# Refining a minibinder against a GIY-YIG domain-containing protein

The target is a GIY-YIG domain-containing protein from unclassified Candidatus Omnitrophota.

Target sequence: MAISYLLEIENEREKYIKIGGLGRLKFKKGTYIYVGSAKRNLIHRIKRHLRKEKKYFWHIDYFLKEKQVKIKRVWKTSEEECQVAAFLSGYAETVERFGSSDCKCRGHLFYVNSQNLSSLLKRIKADEIQI

Starting binder sequence: NEEEEELELDDALDAIEKAPSIATFLELAATAREEYNLSDSRVGRRFRRTYRRARRRFLRRLAQ

Here is the predicted structure of the unmutated complex.
């Protein structure tokens, strides 16, 4: 059974970043939420996201390698990954086609209003993972 | 370390095999060719097996 996780990411300055096959995309300064899931070894997946030194395979790898981009907090939920992404798309700007390898969602990276984030996380029953 | 690399390879190959579209499949496969040492016989064999299975699935869909 897969566990859904969310990366709370801060981008400290606006920049164009090449995201694999999606090309160069503009990323605004502010808070992003990335939604993923892991069937096994969630902690390994999170530790890999926290490392800067790694192979760049996933779209999220290209975003996270940037010096101005930092993971602030990590959350987990029992809600299904695609359901979490669909929920967030109603309340935040979707980075189109970002990280949508397993579902037909528009994307799995969201630009969020940090003032609303706490309430959104509560609605999906997210619990913080200590990092 | 070798265990972490194996888990990462497993995840990458799984994503290629389960890609929901031809476009995603081709992107992931191209990325894997750039990021993994496919001349290594173990890694290369796993990649080719995964690639062939996924490609065959898409070709069957086109033939319908």
């Amino acid at each position: 059974m897969a566990i859904s996780y969310l990366l709370e990411i801060e981008n400290e300055r606006e920049k164009y970043i090449k995201i694999g096959g999606l090309g160069r995309l503009k990323f605004k300064k502010g808070t992003y939420i990335y939604v993923g899931s892991a069937k096994r070894n969630l902690i390994h997946r999170i530790k890999r996201h926290l490392r800067k030194e790694k192979k760049y395979f996933w779209h999220i790898d290209y975003f996270l390698k940037e010096k101005q981009v930092k993971i602030k907090r990590v959350w987990k939920t029992s809600e299904e990954e695609c359901q979490v992404a669909a929920f967030l798309s109603g309340y935040a700007e979707t980075v189109e086609r970002f990280g949508s390898s397993d579902c037909k969602c528009r994307g799995h990276l969201f630009y969020v209003n940090s003032q609303n984030l706490s309430s959104l996380l509560k609605r999906i029953k997210a619990d913080e993972i200590q990092i | 370390n070798e265990e972490e690399e194996e888990l990462e390879l497993d995840d990458a190959l799984d994503a290629i095999e389960k890609a929901p579209s031809i476009a995603t499949f081709l992107e992931l496969a191209a990325t894997a060719r750039e990021e993994y040492n496919l001349s290594d016989s173990r890694v290369g064999r796993r990649f080719r097996r995964t690639y062939r299975r996924a490609r065959r699935r898409f070709l069957r869909r086109l033939a319908q």

All structures and outcomes here are computed, and none has been confirmed by experiment.

## Variant 1

Our model suggests that Ala15→Ile hinders recognition of the target. Ala15, in the binder's first helix, rests against the target's Trp58. With isoleucine, no reliable complex emerges, perhaps because a branched side chain is too bulky for this spot. The starting binder remains the working design.

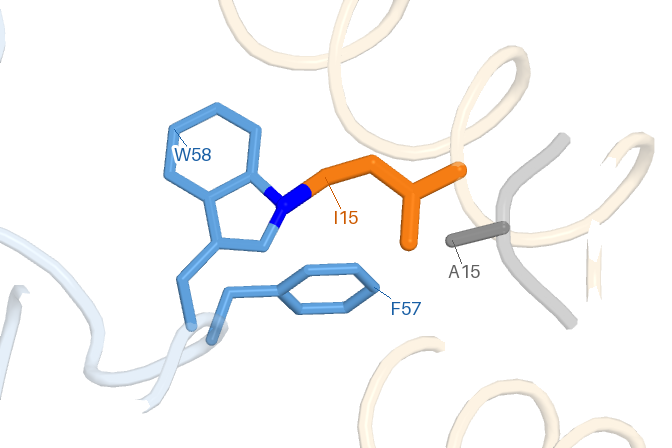
Ala15→Ile beside the target's Phe57 and Trp58, with the old side chain gray, the new one orange and target residues blue. Only one of the repeated predictions is pictured each time, with dashes for its possible hydrogen bonds; the text counts only contacts that most of the models share.

## Variant 2

Binding under Leu7→Arg/Glu8→Arg/Asp11→Glu/Ile16→Val is predicted to be impaired. In the working design's first helix, Leu7 lies against the target's His44, Glu8 forms salt bridges with Arg48 and Arg51, and Asp11 pairs with Arg45; Ile16 has no lasting contact. The variant cannot be placed with confidence. Pointing new arginines at an arginine-rich surface plausibly causes repulsion.

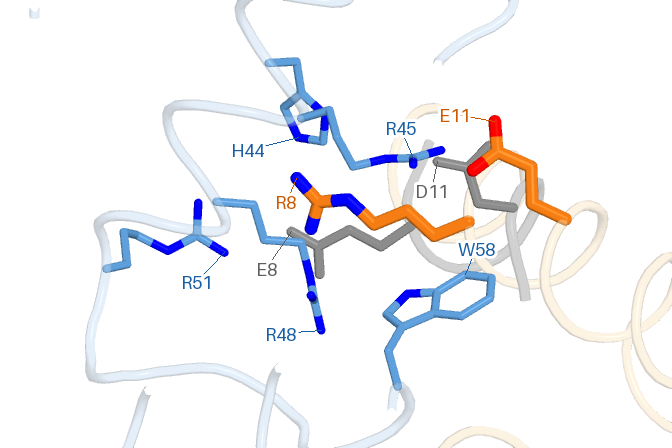
Glu8→Arg and Asp11→Glu laid onto the earlier pose, near the target's Arg45, Arg48 and Arg51.

## Variant 3

Looking at Ala12→Gln/Pro20→Lys, the predicted binding verdict is neutral. Gln12 touches the target's Phe57 as alanine did. In the binder's loop, Lys20 trades proline's contact with the target's Ser101 for packing and a backbone hydrogen bond at Asp102. Lost contacts with the target's His44, Gly21 and Tyr56 may offset that gain. The working design is unchanged.

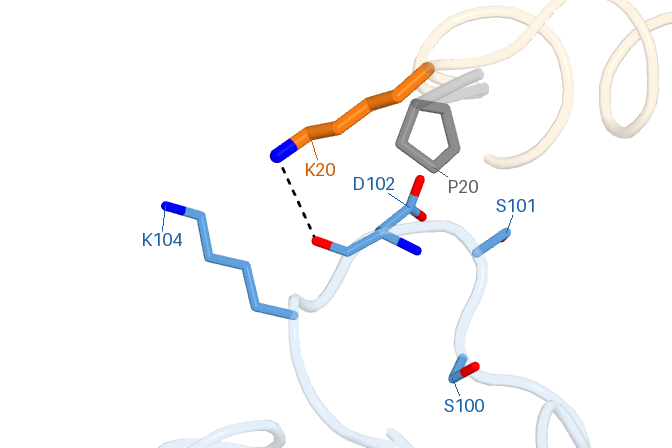
Pro20→Lys near the target's Ser101 and Asp102.

## Variant 4

It seems from the prediction that Glu4→Asp/Leu7→Phe/Glu8→Phe/Tyr36→Arg is unfavorable to binding. The original Glu4, Leu7 and Glu8 engage the target's His44, Arg48 and Arg51, while Tyr36, in the second helix, leans on its Lys55. No dependable binding mode is found. Phe8 cannot form salt bridges, and Arg36 would face another positive charge, so either could contribute.

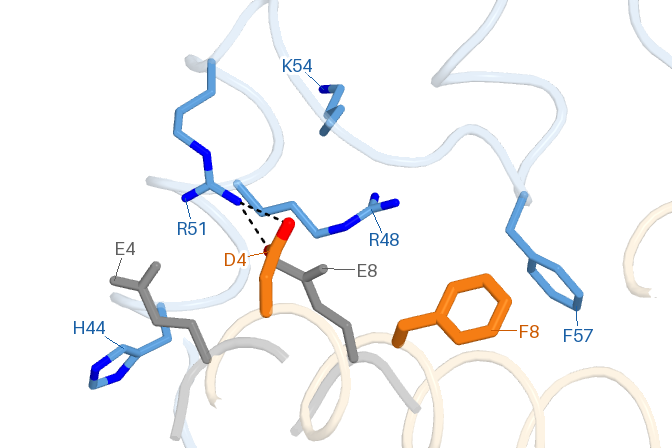
Glu8→Phe and Glu4→Asp near the target's His44, Arg48 and Arg51.

## Variant 5

The Lys18→Ile/Pro20→Arg/Glu27→Asp/Thr31→Asp variant is predicted to bind less tightly than the working design. Its placement is uncertain, although it removes the like-charge pairing of Lys18 with the target's Lys39. It also replaces Pro20, which meets the target's Ser101, and shortens Glu27, which hydrogen-bonds to His59 and the Gly21 backbone. Where Thr31 touches the target's Phe57, a charged aspartate probably fits poorly.

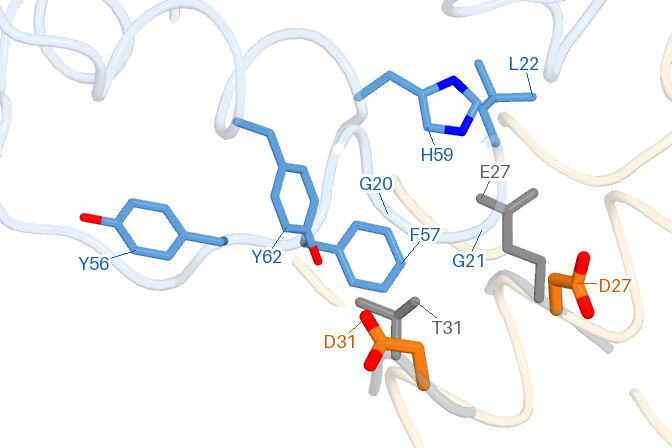
Thr31→Asp and Glu27→Asp laid onto the earlier pose, near the target's Gly21, Phe57 and His59.

## Variant 6

Our model suggests that Ala15→Phe/Lys18→Ala/Leu28→Ile/Glu35→Asp hinders recognition. Besides removing Lys18's charge, it alters the binder residues lying against the target's Trp58 (Ala15), Phe57 (Leu28), and Lys55 and Tyr56 (Glu35). No convincing complex results. Crowding at position 15 would agree with variant 1, though the other substitutions could also matter.

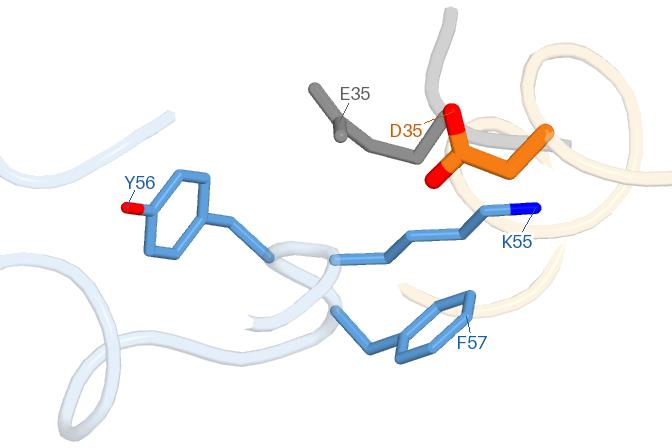
Glu35→Asp beside the target's Lys55, Tyr56 and Phe57.

## Variant 7

Binding under Glu4→Thr is expected to be impaired. Near the start of the first helix, Glu4 touches the target's His44 and forms a salt bridge with Arg51. The variant has no well-defined position on the target. Threonine is shorter, uncharged and less suited to helices, any of which might explain this.

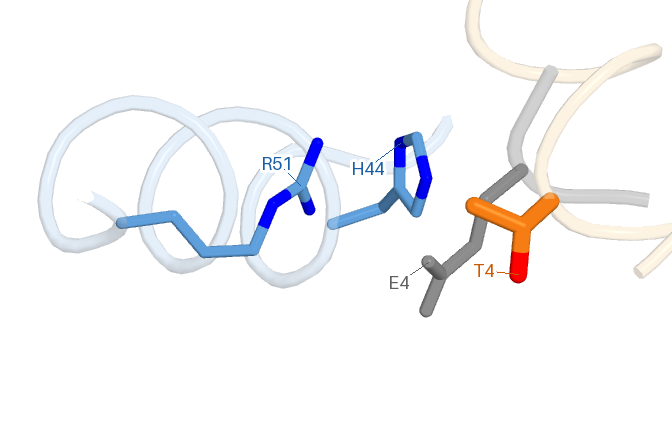
Glu4→Thr near the target's His44 and Arg51.

## Variant 8

Looking at Pro20→Lys/Glu35→His, the predicted verdict is favorable. Lys20 packs against the target's Asp102 and Cys103 and makes a backbone-to-backbone hydrogen bond with Ser101; unlike proline, it has a backbone NH to offer. His35 keeps the target's Lys55 as a neighbor and exchanges Tyr56 for Phe57.

The binder's Asp14 gains a salt bridge with the target's Lys39, and Thr24 meets Ser101, while Tyr36 leaves Lys55. Lys20 also appeared in the neutral variant 3, so its partner substitution seems to matter. This becomes the working design.

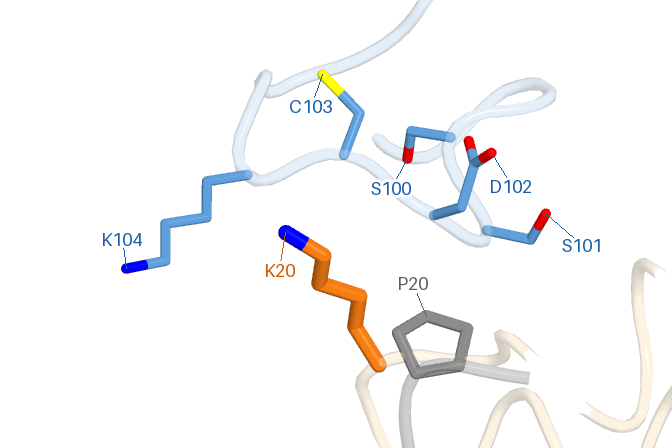
Pro20→Lys beside the target's Ser101, Asp102 and Cys103.

## Variant 9

Glu8→Gly/Asp11→Pro/Lys18→Arg/Ala19→Val seems, in the model, strongly unfavorable to binding. No credible complex forms. The variant removes the acids that pair with the target's Arg45, Arg48 and Arg51, and both glycine and proline tend to destabilize a helix. These look more consequential than keeping a positive charge at 18 or enlarging Ala19, which only grazes the target's Ser101.

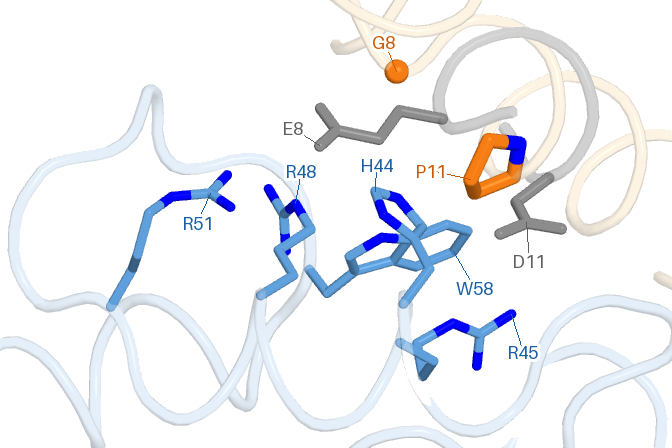
Glu8→Gly and Asp11→Pro laid onto the earlier pose, near the target's Arg45, Arg48 and Arg51.

## Variant 10

The Leu7→Glu/Glu8→Asp/Ala12→Gln/Ala32→Leu variant is predicted to bind more tightly than the working design. The shorter Asp8 keeps the salt bridges to the target's Arg48 and Arg51 and adds hydrogen bonding to His44, which Glu7 touches as leucine did. Gln12 stays against the target's Phe57. Leu32, in the second helix, packs on that ring where alanine hardly reached, and the binder's Ile16 joins in.

Better burial of Phe57 and the new hydrogen bonding may outweigh losses such as Asp14's salt bridge, but no substitution can be credited alone. All four are carried forward.

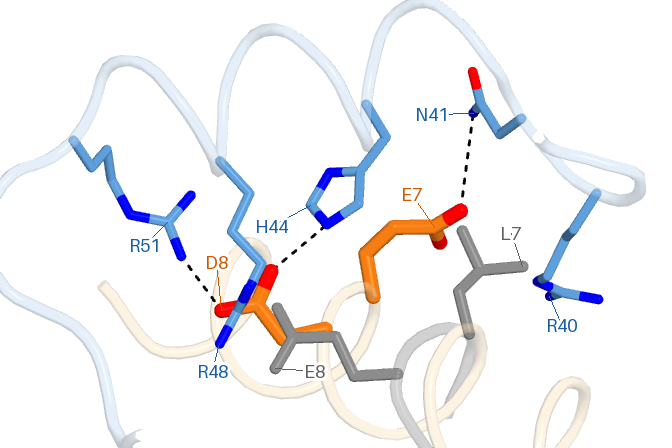
Glu8→Asp and Leu7→Glu near the target's His44, Arg48 and Arg51.

## Variant 11

Our model suggests that Lys20→Glu/Thr24→Ser/Glu27→Gln/Leu32→Phe hinders recognition. Glu20 still lies along the target's loop from Ser101 to Lys104, but Ser24 loses threonine's hydrogen bond to Asp102, and Gln27 loses glutamate's to His59. Phe32 only skims the target's Phe57, so a larger hydrophobic side chain need not pack better than leucine.

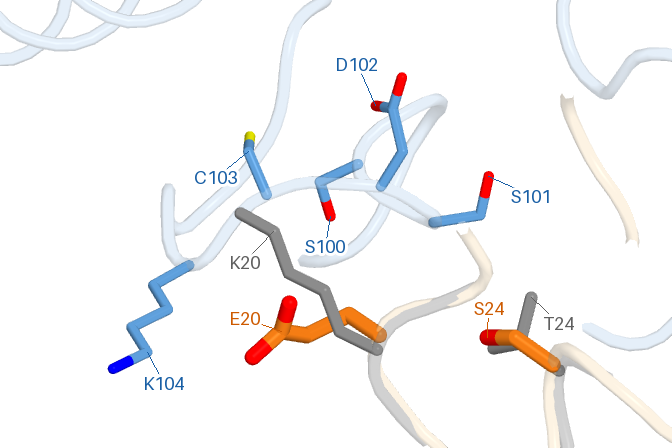
Lys20→Glu and Thr24→Ser near the target's Ser101, Asp102 and Lys104, with the old binder laid onto the new pose.

## Variant 12

Binding under Asn37→Gly is predicted to be impaired. Neither residue makes a stable target contact from this loop after the second helix. Elsewhere, the binder's Asp8 and Ser21 lose backbone hydrogen bonds with the target's His44 and Asp102. Added flexibility might be responsible, but local contacts offer no explanation.

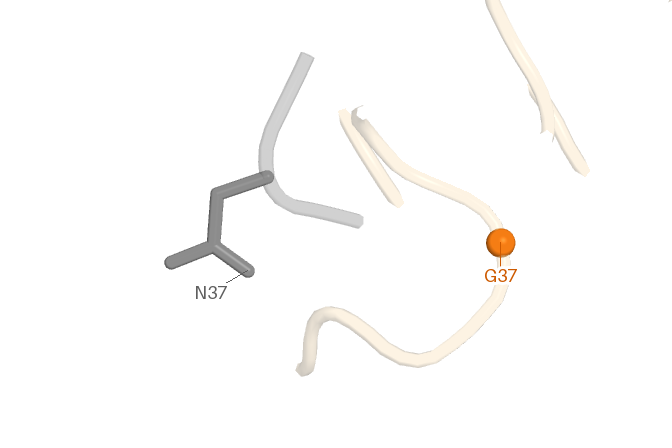
Asn37→Gly, with the old binder laid onto the new pose and no target residue close enough to draw.

## Variant 13

Looking at Asp10→Trp/Lys20→Tyr, the computed verdict is strongly unfavorable. In the working design, Asp10 brushes the target's Arg40, while Lys20 packs and hydrogen-bonds at Asp102. The variant finds no reliable placement. Large rings may fit these polar sites poorly, and tyrosine gives up lysine's positive charge beside an acid.

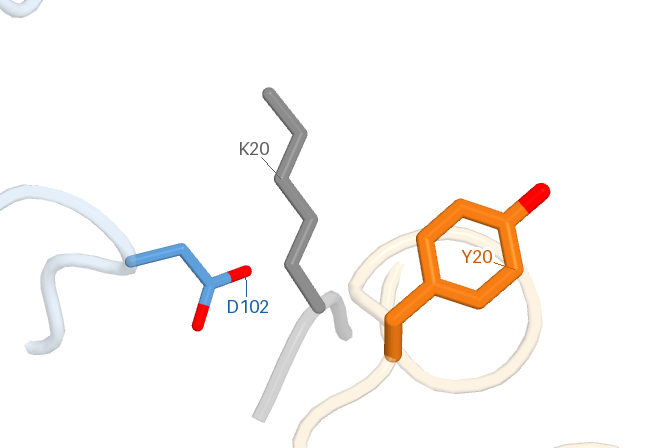
Lys20→Tyr laid onto the earlier pose, beside the target's Asp102.

## Variant 14

It seems that Asp8→Glu/Lys20→Glu/Thr24→Glu/Thr31→Ser is strongly unfavorable to predicted binding, and no trustworthy complex emerges. Lys20 and Thr24 both contact the target's Asp102, so glutamates there would probably crowd negative charges together. The variant also lengthens Asp8, which hydrogen-bonds to the target's His44, and removes a methyl group from Thr31, which touches Phe57.

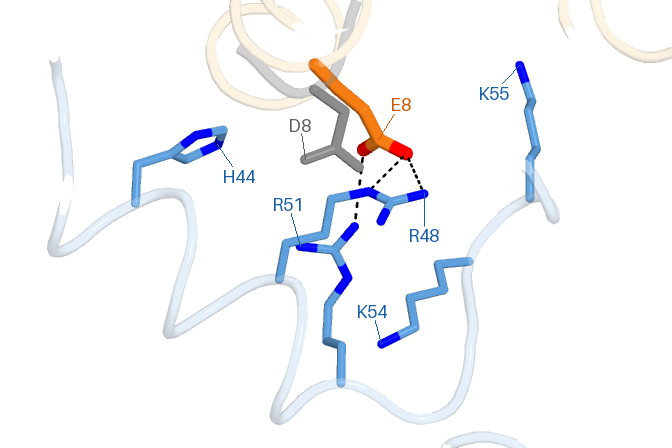
Asp8→Glu near the target's His44, Arg48 and Arg51.

## Variant 15

The Asp8→Glu/Asp10→Asn variant is expected to bind less tightly than the working design. Glu8 retains the target's Arg48 but loses aspartate's hydrogen bonding to His44 and its salt bridge to Arg51. Asn10, like aspartate, scarcely meets the target's Arg40. New salt bridges to Arg40 from the binder's Asp11 and Asp14 evidently do not compensate. Side-chain length at position 8 is the likelier cause, though it is not tested alone.

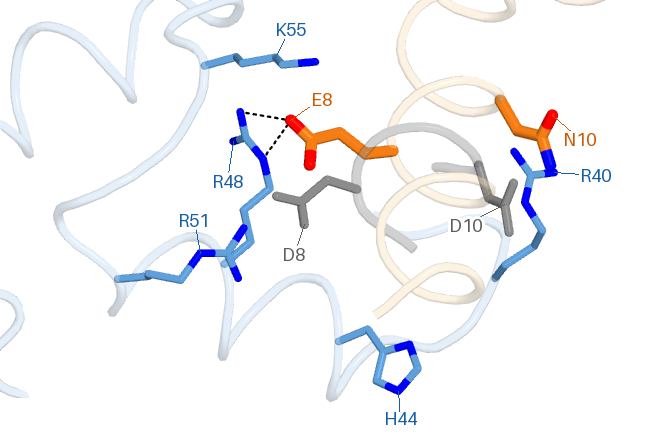
Asp8→Glu and Asp10→Asn near the target's Arg40, His44, Arg48 and Arg51.

## Variant 16

Our model suggests that Asp11→Lys/Lys20→Tyr greatly hinders recognition, leaving the binder's position unresolved. Lys11 puts a positive charge where aspartate paired with the target's Arg45. Tyr20 again replaces the lysine beside the target's Asp102. Its presence in both this variant and variant 13 makes it suspect, but each includes another disruptive candidate.

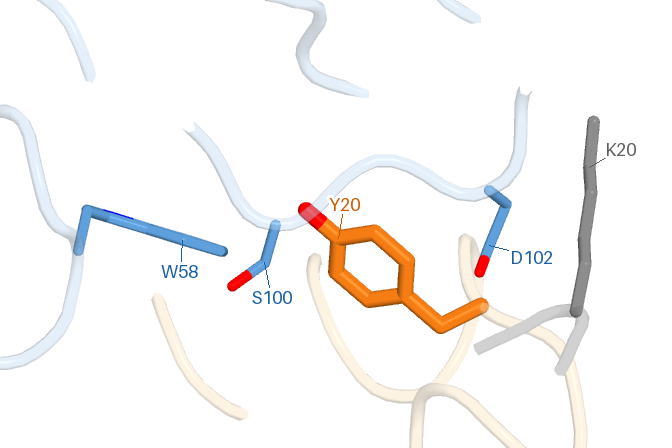
Lys20→Tyr laid onto the earlier pose, near the target's Trp58, Ser100 and Asp102.

## Variant 17

Binding under Glu4→His/Ala19→Phe/Ser21→Asp/Tyr36→Trp is predicted to be severely impaired. In the working design, Glu4 meets the target's Arg51, Ala19 grazes Asp102, Ser21 hydrogen-bonds to Asp102, and Tyr36 rests on Lys55. The variant yields no dependable complex. Added bulk or altered charge could be responsible, and the effects cannot be separated.

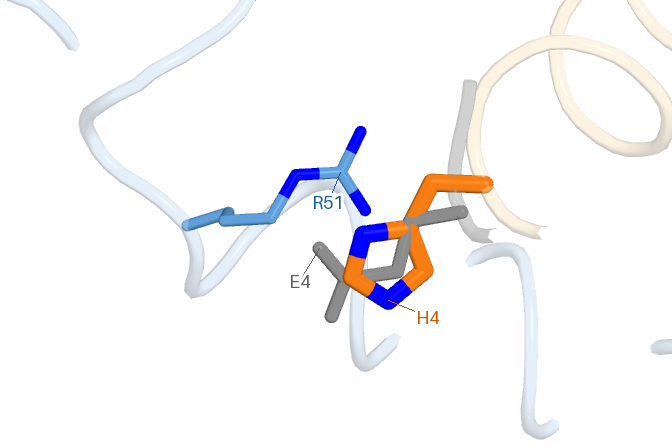
Glu4→His beside the target's Arg51.

## Variant 18

Looking at Leu28→Lys, the predicted verdict is favorable. From the second helix, lysine packs on the target's Phe57 as leucine did, presumably through its long hydrocarbon stem. The binder's His35 gains a hydrogen bond to the target's Tyr56 backbone, while Glu27 loses His59 and Thr31 loses Phe57. This single substitution earns the credit, although the contacts do not clearly explain why. Lys28 enters the working design.

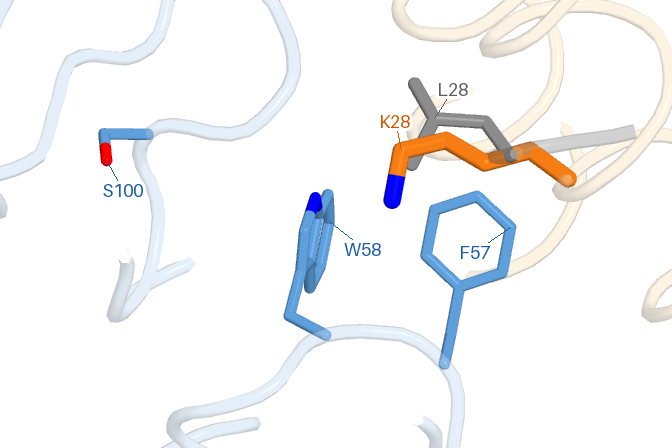
Leu28→Lys near the target's Phe57, Trp58 and Ser100.

## Variant 19

It seems from the prediction that Glu7→Leu/Ser21→Asp/Arg33→Ala/Thr50→Asn is favorable to binding. The restored Leu7 replaces a salt bridge to the target's Arg40 with packing on that residue, and still touches His44. Asp21 loses serine's backbone hydrogen bond with the target's Asp102. Positions 33 and 50, in the second and third helices, make no lasting contact before or after.

The binder's Asp11 now pairs with the target's Arg40, and Glu4 engages His44, while both Glu4 and Asp8 lose salt bridges to Arg51. This rearrangement may explain the gain, though no substitution is isolated. Asp21 evidently is tolerated here, despite variant 17. All four are kept.

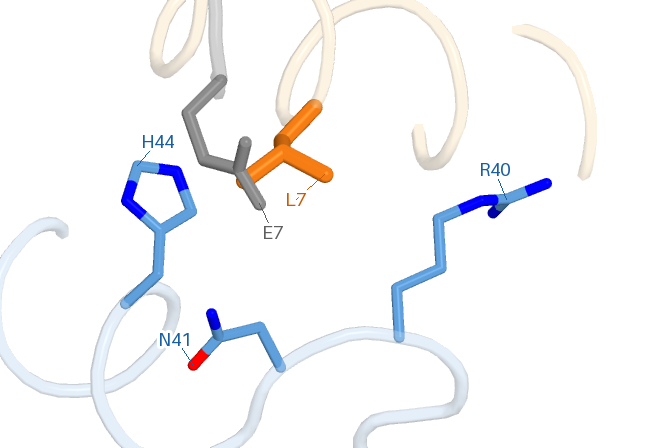
Glu7→Leu beside the target's Arg40, Asn41 and His44.

## The resulting design

Variant 19 is the best design overall, with a confidently modelled interface and far better predicted binding than the starting binder.

Final binder sequence: NEEEEELDLDDQLDAIEKAKDIATFLEKAATLAEHYNLSDSRVGRRFRRNYRRARRRFLRRLAQ

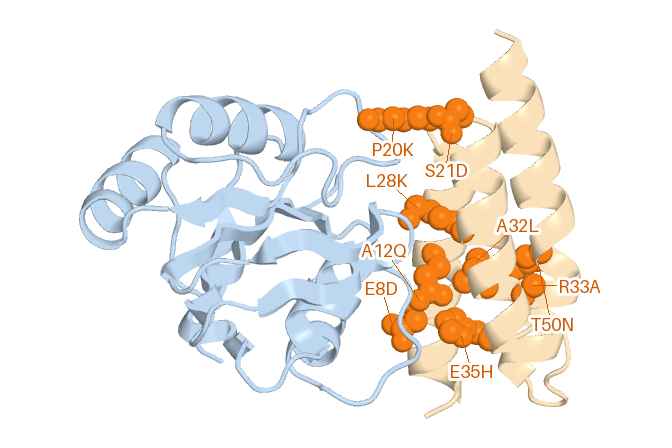
The final complex, with the target pale blue, the binder pale orange and side chains that differ from the start as orange spheres.

## What this target wants from a binder

The predictions favor an acidic first helix facing the target's basic surface. The binder's Asp8 pairs with Arg48, Asp11 with Arg40 and Arg45, Asp14 with Lys39 and Arg40, and Glu5 with Lys55. The target's His44 takes hydrogen bonds from Glu4 and Asp8 and packing from Leu7. Aspartate appears preferable to glutamate at position 8.

They also favor closely fitted packing around the target's Phe57, supplied by the binder's Gln12, Ala15, Ile16, Lys28, Thr31 and Leu32, with Gln12 and Ala15 also covering Trp58. These side chains need not all be hydrophobic, since lysine outperforms leucine at 28. At the edges, the binder's Lys20 hydrogen-bonds to the backbone of the target's Ser100, Ser101 and Cys103, Glu27 reaches Gly21, His35 hydrogen-bonds to Tyr56, and both His35 and Tyr36 rest on Lys55.

Taken alone, isoleucine at binder position 15, threonine at 4 and glycine at 37 each weaken predicted binding. Combined substitutions suggest, less firmly, avoiding positive charges or helix breakers at 8 and 11, tyrosine or glutamate at 20, and aromatic bulk at 15 and 32.